Side-chain substitutions in a minibinder against an ArsR family regulator

The target was a bacterial transcriptional regulator of the ArsR family, or possibly one domain of it. Its site consisted mainly of a helical stretch bearing small, aromatic and charged side chains, together with nearby loop residues. None of the binders described here was made or assayed, and all structures and effects on binding are predictions.

Target sequence: METQDVVRALSALAHESRLTLFRLLVARGPSGMAAGDIAKAIGVGPTAMSFHLKELDRAGLLRSWRDGRYIRYAVQVEGVRALLTYLTEDCCGGHPELCGEGWQPDRNLECVCEGEERHD

Starting sequence of the 90-residue binder: GLEELQQLSTEELANVMDEGYAIAERARDDPSTLDVTRLRAAAVRVEMAFAVAAAQLRQAGGDHDDEDLEDFEGIRARYLDLVRALLAAQ

Here is the predicted structure of the unmutated complex.
Amino acid sequence: METQDVVRALSALAHESRLTLFRLLVARGPSGMAAGDIAKAIGVGPTAMSFHLKELDRAGLLRSWRDGRYIRYAVQVEGVRALLTYLTEDCCGGHPELCGEGWQPDRNLECVCEGEERHD
Amino acid sequence: GLEELQQLSTEELANVMDEGYAIAERARDDPSTLDVTRLRAAAVRVEMAFAVAAAQLRQAGGDHDDEDLEDFEGIRARYLDLVRALLAAQ
Repeated sequence: METQDVVRALSALAHESRLTLFRLLVARGPSGMAAGDIAKAIGVGPTAMSFHLKELDRAGLLRSWRDGRYIRYAVQVEGVRALLTYLTEDCCGGHPELCGEGWQPDRNLECVCEGEERHD
Repeated sequence: GLEELQQLSTEELANVMDEGYAIAERARDDPSTLDVTRLRAAAVRVEMAFAVAAAQLRQAGGDHDDEDLEDFEGIRARYLDLVRALLAAQ
């Protein structure tokens, strides 16, 4: 994930309504919700909701698909994972204390620095 | 006015349009709230906000701006049909 992609994702989340709907969809899971149901749940009008959903989808944080006559949205897990990996990746010096106890990425527990290669 | 709307973001313009839509929907759901002067003023403001938002989306040139504009147009079209129906019933 490139730095520009990360800035786009963070910018998309830096809005009260977008953060609220994102967390709603996290809780909903892979089944997602139709755009109209999301709008009702968070109290946002249809034009603003369309804009918010597109902003998050364009940032790679949501995915969408047709379900009959409706468009459903769910969290794009790969996009969220890439964002979190970028923010927490520390190849050299590995400082788990910077994330506090119990907060650690579950992968790449061993950092390869200064020309050393990672091993599977 | 138009100058005021031109200073708003696309998101803020979307909220302006949704305010107008809510006025028409309220009059549909409770005809005792129908105020023709207010409905017409809201329709003018929605049309101005849409024109400004459309220009902003076209100027930005993003990969998905055509899709966003198409969604805005679809919502606007349904709203205009509702406004015409409400006015015709008067």

In the starting model, binder helix 2 placed E11 against target H15, F51 and H52, and A14 and D18 against the target segment from G45 to A48. Binder helix 4 set F72 and I75 beside target T47, while its H64, E67 and D71 faced the polar target residues S50, K54 and R58. Each design was compared with the baseline, meaning the best design up to that point.

The substitution V46Y was predicted to be advantageous and entered the baseline. Neither valine nor tyrosine at this helix 3 position kept contact with the target. However, binder M17 now rested on target T47 and binder Y21 on target P46, which suggested an indirect effect on how helix 2 was presented.

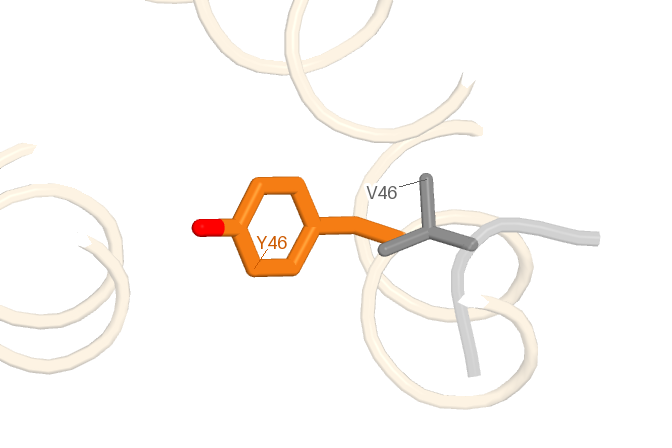
Binder V46Y, with the old side chain gray and the new one orange; target residues, blue in other close-ups, are too distant to appear. Here and below, any dashes link polar atoms that lie close in one sampled model; the text counts only contacts that most of the models share.

E11Q was predicted to be tolerated, with no clear change, and was not retained. The glutamate had formed a hydrogen bond to target H15, whereas the similarly sized but neutral glutamine lay against target F51. That bond therefore seemed dispensable in this background.

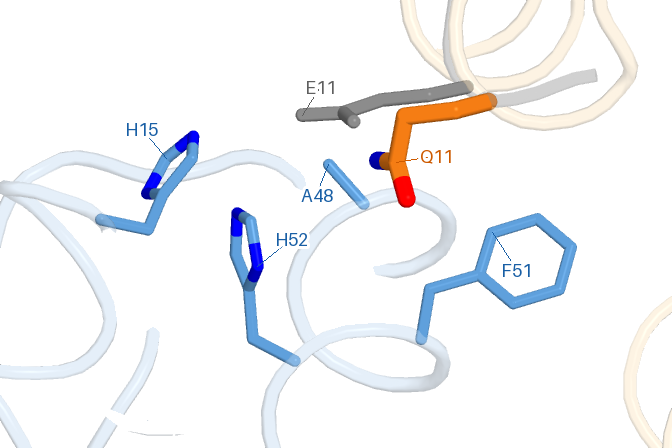
Binder E11Q with target H15, A48, F51 and H52.

Predictions also classed D18A as tolerated, leaving the baseline unchanged. The aspartate had touched target G45, P46 and T47, with hydrogen bonds to the T47 side chain and the backbone of T47 and A48. With alanine, the binder sat differently and residue 18 only grazed target K54 and R58, so the result said little about the value of aspartate in the original arrangement.

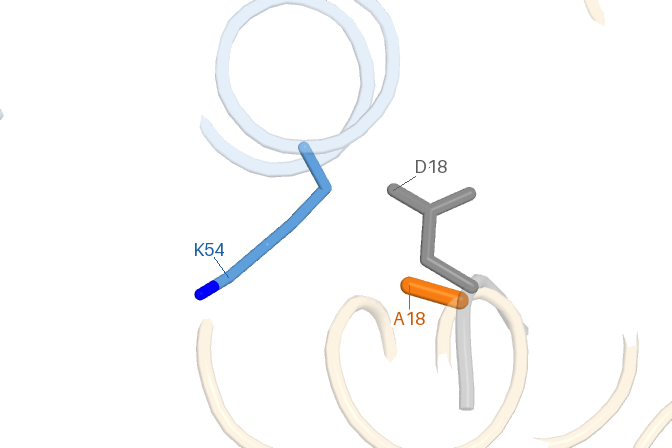
Binder D18A with target K54, the earlier binder superimposed on the new pose.

The Y21A substitution was predicted to be damaging and was discarded. Alanine lost the tyrosine's contact with target P46, and binder I75 also left that proline, although binder D71 gained packing against target K54. Aromatic rings pair well with proline, and uncovering P46 plausibly accounted for the cost.

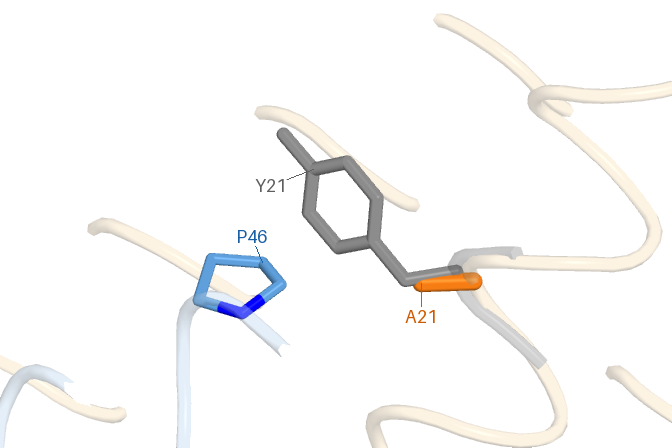
Binder Y21A with target P46.

For T10H, the predicted effect was advantageous, and this design became the baseline. Threonine and histidine both leaned on target F51, while binder D71 added packing against target K54. An imidazole ring may cover a phenyl ring better than threonine does, though the contacts did not establish this.

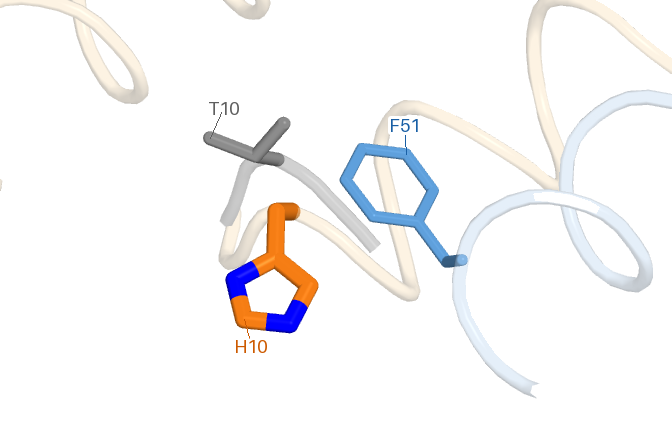
Binder T10H with target F51.

Together, H10L/Y21D were predicted to be damaging, and neither was kept. Leucine still met target F51, but aspartate scarcely reached target P46, and binder A14 parted from target A48. The earlier Y21A result made loss of the tyrosine a likely cause, but the two substitutions were not separated.

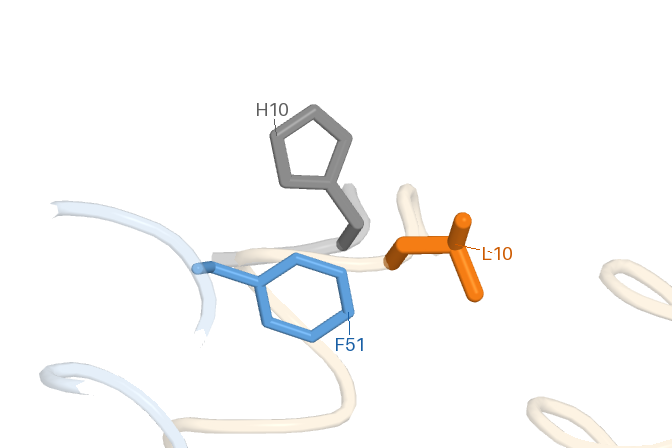
Binder H10L with target F51.

E11S was set aside after it was predicted to be damaging. Glutamate had both touched and hydrogen-bonded to target H15, whereas serine made no lasting contact. Since glutamine had been tolerated, the short reach of serine seemed a better explanation than its lack of charge.

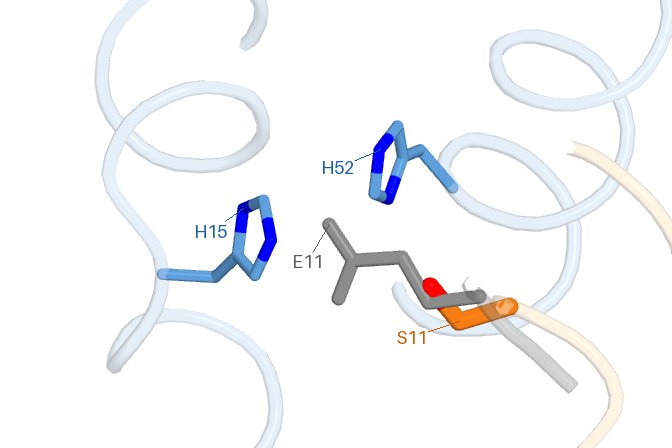
Binder E11S with target H15 and H52.

In helix 4, D68L was predicted to be advantageous and was carried forward. Aspartate had touched target K54 and formed a salt bridge with target R58; leucine instead nestled against target S50, F51 and K54. The phenyl ring and the hydrocarbon stem of the lysine probably suited a nonpolar partner well enough to outweigh the lost ion pair. Neighboring contacts also shifted: binder E11 gained target F51 and H52, binder A14 and F72 left F51, and binder E67 approached the like-charged target D57.

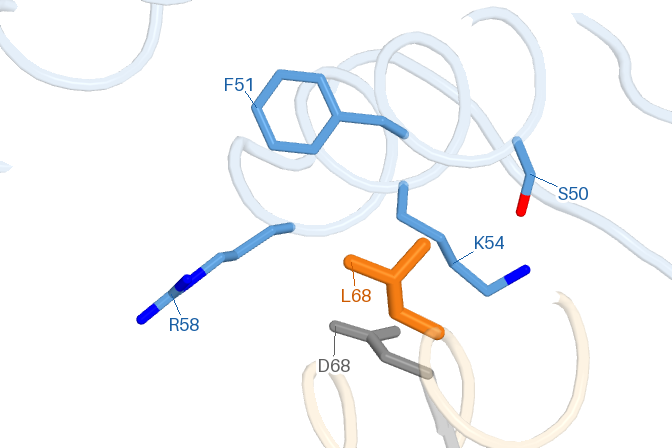
Binder D68L with target S50, F51, K54 and R58.

D71Q made little difference, being predicted to be tolerated, and the baseline kept its aspartate. A hydrogen bond to target S50 and a salt bridge with target K54 gave way to a hydrogen bond to target Y73. Binder E67 took up the pairing with K54 and binder F72 reached S50, which may have compensated.

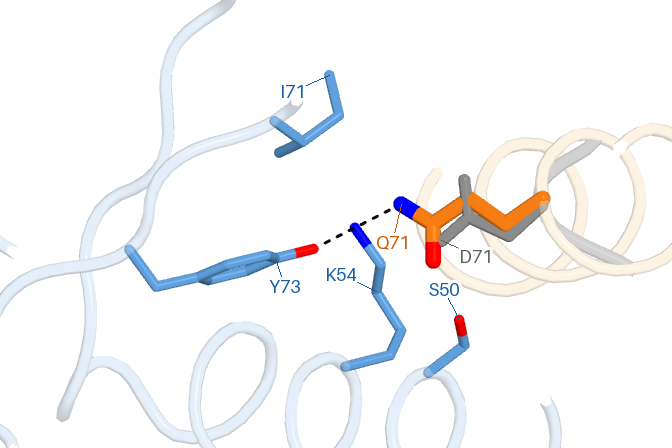
Binder D71Q with target S50, K54, I71 and Y73.

The combination D18Y/H64Q was predicted to be severely damaging and was rejected. In the baseline, binder D18 had hydrogen-bonded to target T47 and A48, and binder H64 had rested on target R58. The new design could not be placed reliably on the target, so its contacts could not be interpreted.

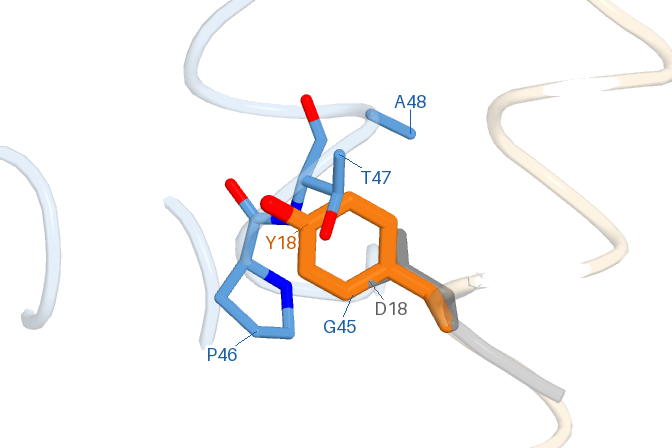
Binder D18Y with target G45, P46, T47 and A48, the variant superimposed on the earlier design's pose.

On its own, D18Y was also predicted to be severely damaging and was dropped, showing that a large loss did not require H64Q. The binder shifted, with tyrosine lying against target F51, K54, E55 and R58 and hydrogen-bonding to E55. A small carboxylate suits the exposed backbone amides at the start of a helix, as at target T47 and A48, where a bulky ring probably could not fit. Alanine had also lost these bonds, but apparently allowed a better alternative arrangement.

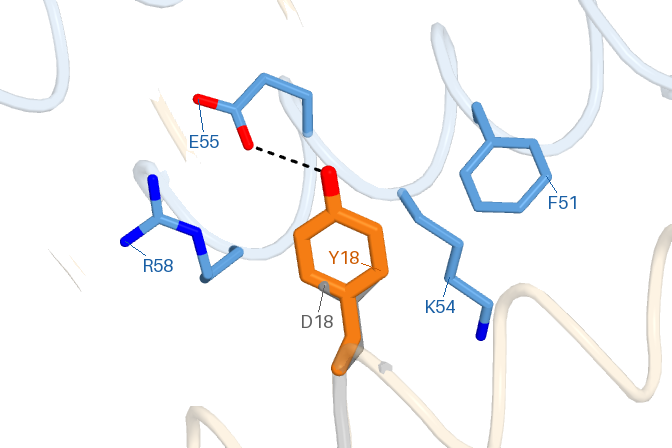
Binder D18Y with target F51, K54, E55 and R58, the earlier binder superimposed on the new pose.

Reversing a charge with E11R was predicted to be damaging, so the glutamate stayed. Arginine retained target F51 but lost H15 and H52. Elsewhere, binder A14 left target A48, binder D71 lost its hydrogen bond to target S50, and binder R28 neared the like-charged target K40, suggesting a disturbance across the interface.

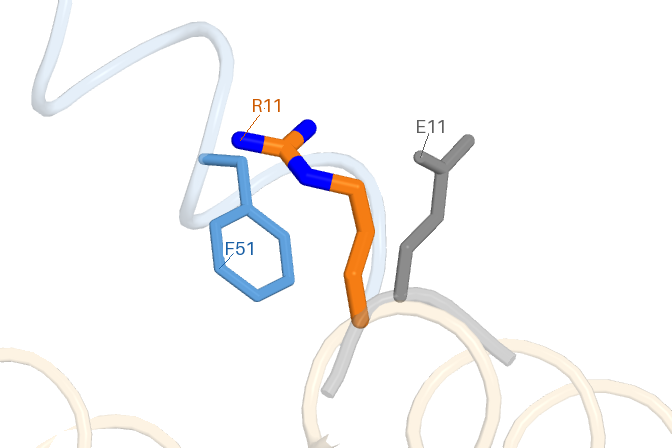
Binder E11R with target F51, the earlier binder superimposed on the new pose.

I75Y, predicted to be damaging, was not adopted. Isoleucine and tyrosine both contacted target P46 and T47, so the contacts did not explain the difference. The larger, more polar ring may simply have fitted less well.

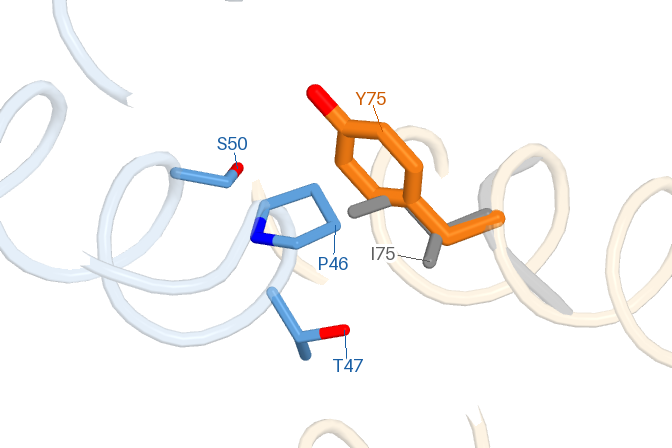
Binder I75Y with target P46, T47 and S50.

The F72L substitution was predicted to be tolerated but brought no gain, and the baseline stood. Residue 72 exchanged target T47 for target F51. Binder A14 also gained F51 and binder E67 paired with target K54, while binder E11 lost target F51 and H52 and binder D71 lost its bond to target S50. These changes appeared roughly to cancel.

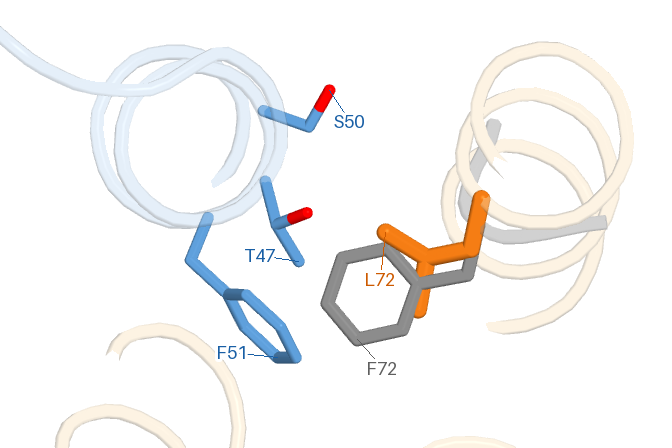
Binder F72L with target T47, S50 and F51.

A damaging effect was predicted for E11H, which was discarded. Histidine touched target F51 without reproducing the glutamate's contacts with target H15 and H52, and binder A14 again left target A48. A ring that had helped at binder position 10 thus did not suit the adjacent position.

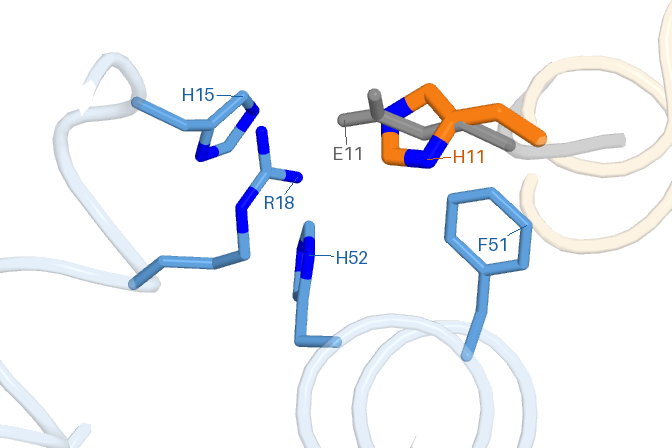
Binder E11H with target H15, R18, F51 and H52.

E11P was likewise predicted to be damaging and was not kept. Proline retained only target F51, and the contact between binder A14 and target A48 disappeared. Proline cannot offer a side-chain hydrogen bond, and it may also have altered the beginning of helix 2.

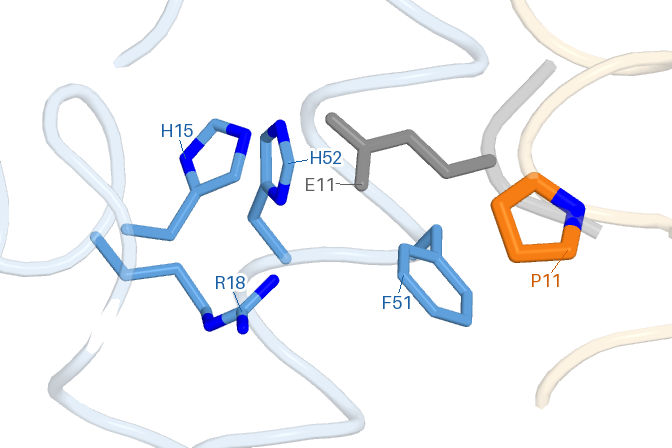
Binder E11P with target H15, R18, F51 and H52.

The paired substitutions H10I/D65N were predicted to be advantageous, and both were retained. Isoleucine maintained the packing against target F51, whereas asparagine gave up the aspartate's salt bridge with target R58 and made no persistent contact. Binder H64 gained a hydrogen bond to target E55, binder E67 moved away from target D57, and binder L68 left target S50. Better nonpolar packing, the new bond or reduced repulsion could have contributed, but neither substitution could be credited alone.

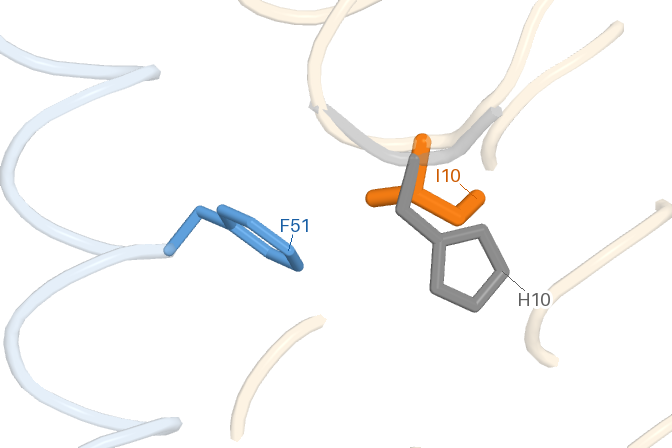
Binder H10I with target F51.

This design, T10I/V46Y/D65N/D68L relative to the start, was the best overall. It was predicted to be far better than the starting binder, and its interface was modelled with confidence.

Final sequence: GLEELQQLSIEELANVMDEGYAIAERARDDPSTLDVTRLRAAAVRYEMAFAVAAAQLRQAGGDHNDELLEDFEGIRARYLDLVRALLAAQ

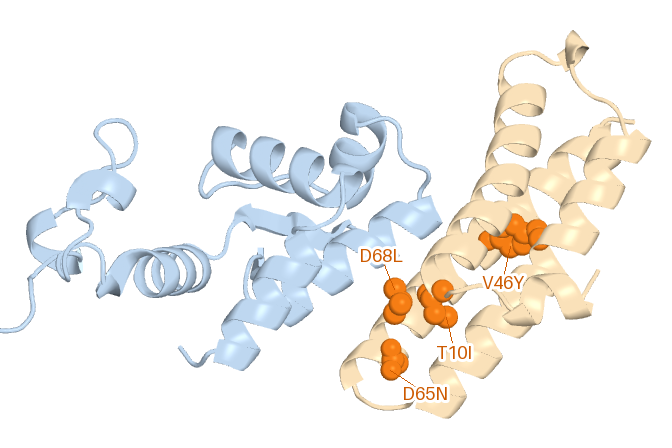
The final complex, with the target pale blue, the binder pale orange and side chains that differ from the start as orange spheres.

Overall, the predictions favored nonpolar cover for target F51, supplied by binder I10 and L68, with the leucine also lying along target K54. Around target P46, T47 and A48, they favored an aromatic residue at binder position 21 and isoleucine over tyrosine at 75, alongside binder A14, M17 and the hydrogen bonds of D18. Binder position 11 was best served by glutamate reaching target H15 and H52, although glutamine was tolerated in an earlier baseline. Binder position 71 accepted aspartate or glutamine, position 72 accepted phenylalanine or leucine, and tyrosine at 46 helped from outside the interface. The predictions argued against tyrosine at binder position 18, removal of the ring at 21, and serine, arginine, histidine or proline at 11, whereas salt bridges to target R58 did not need to be preserved.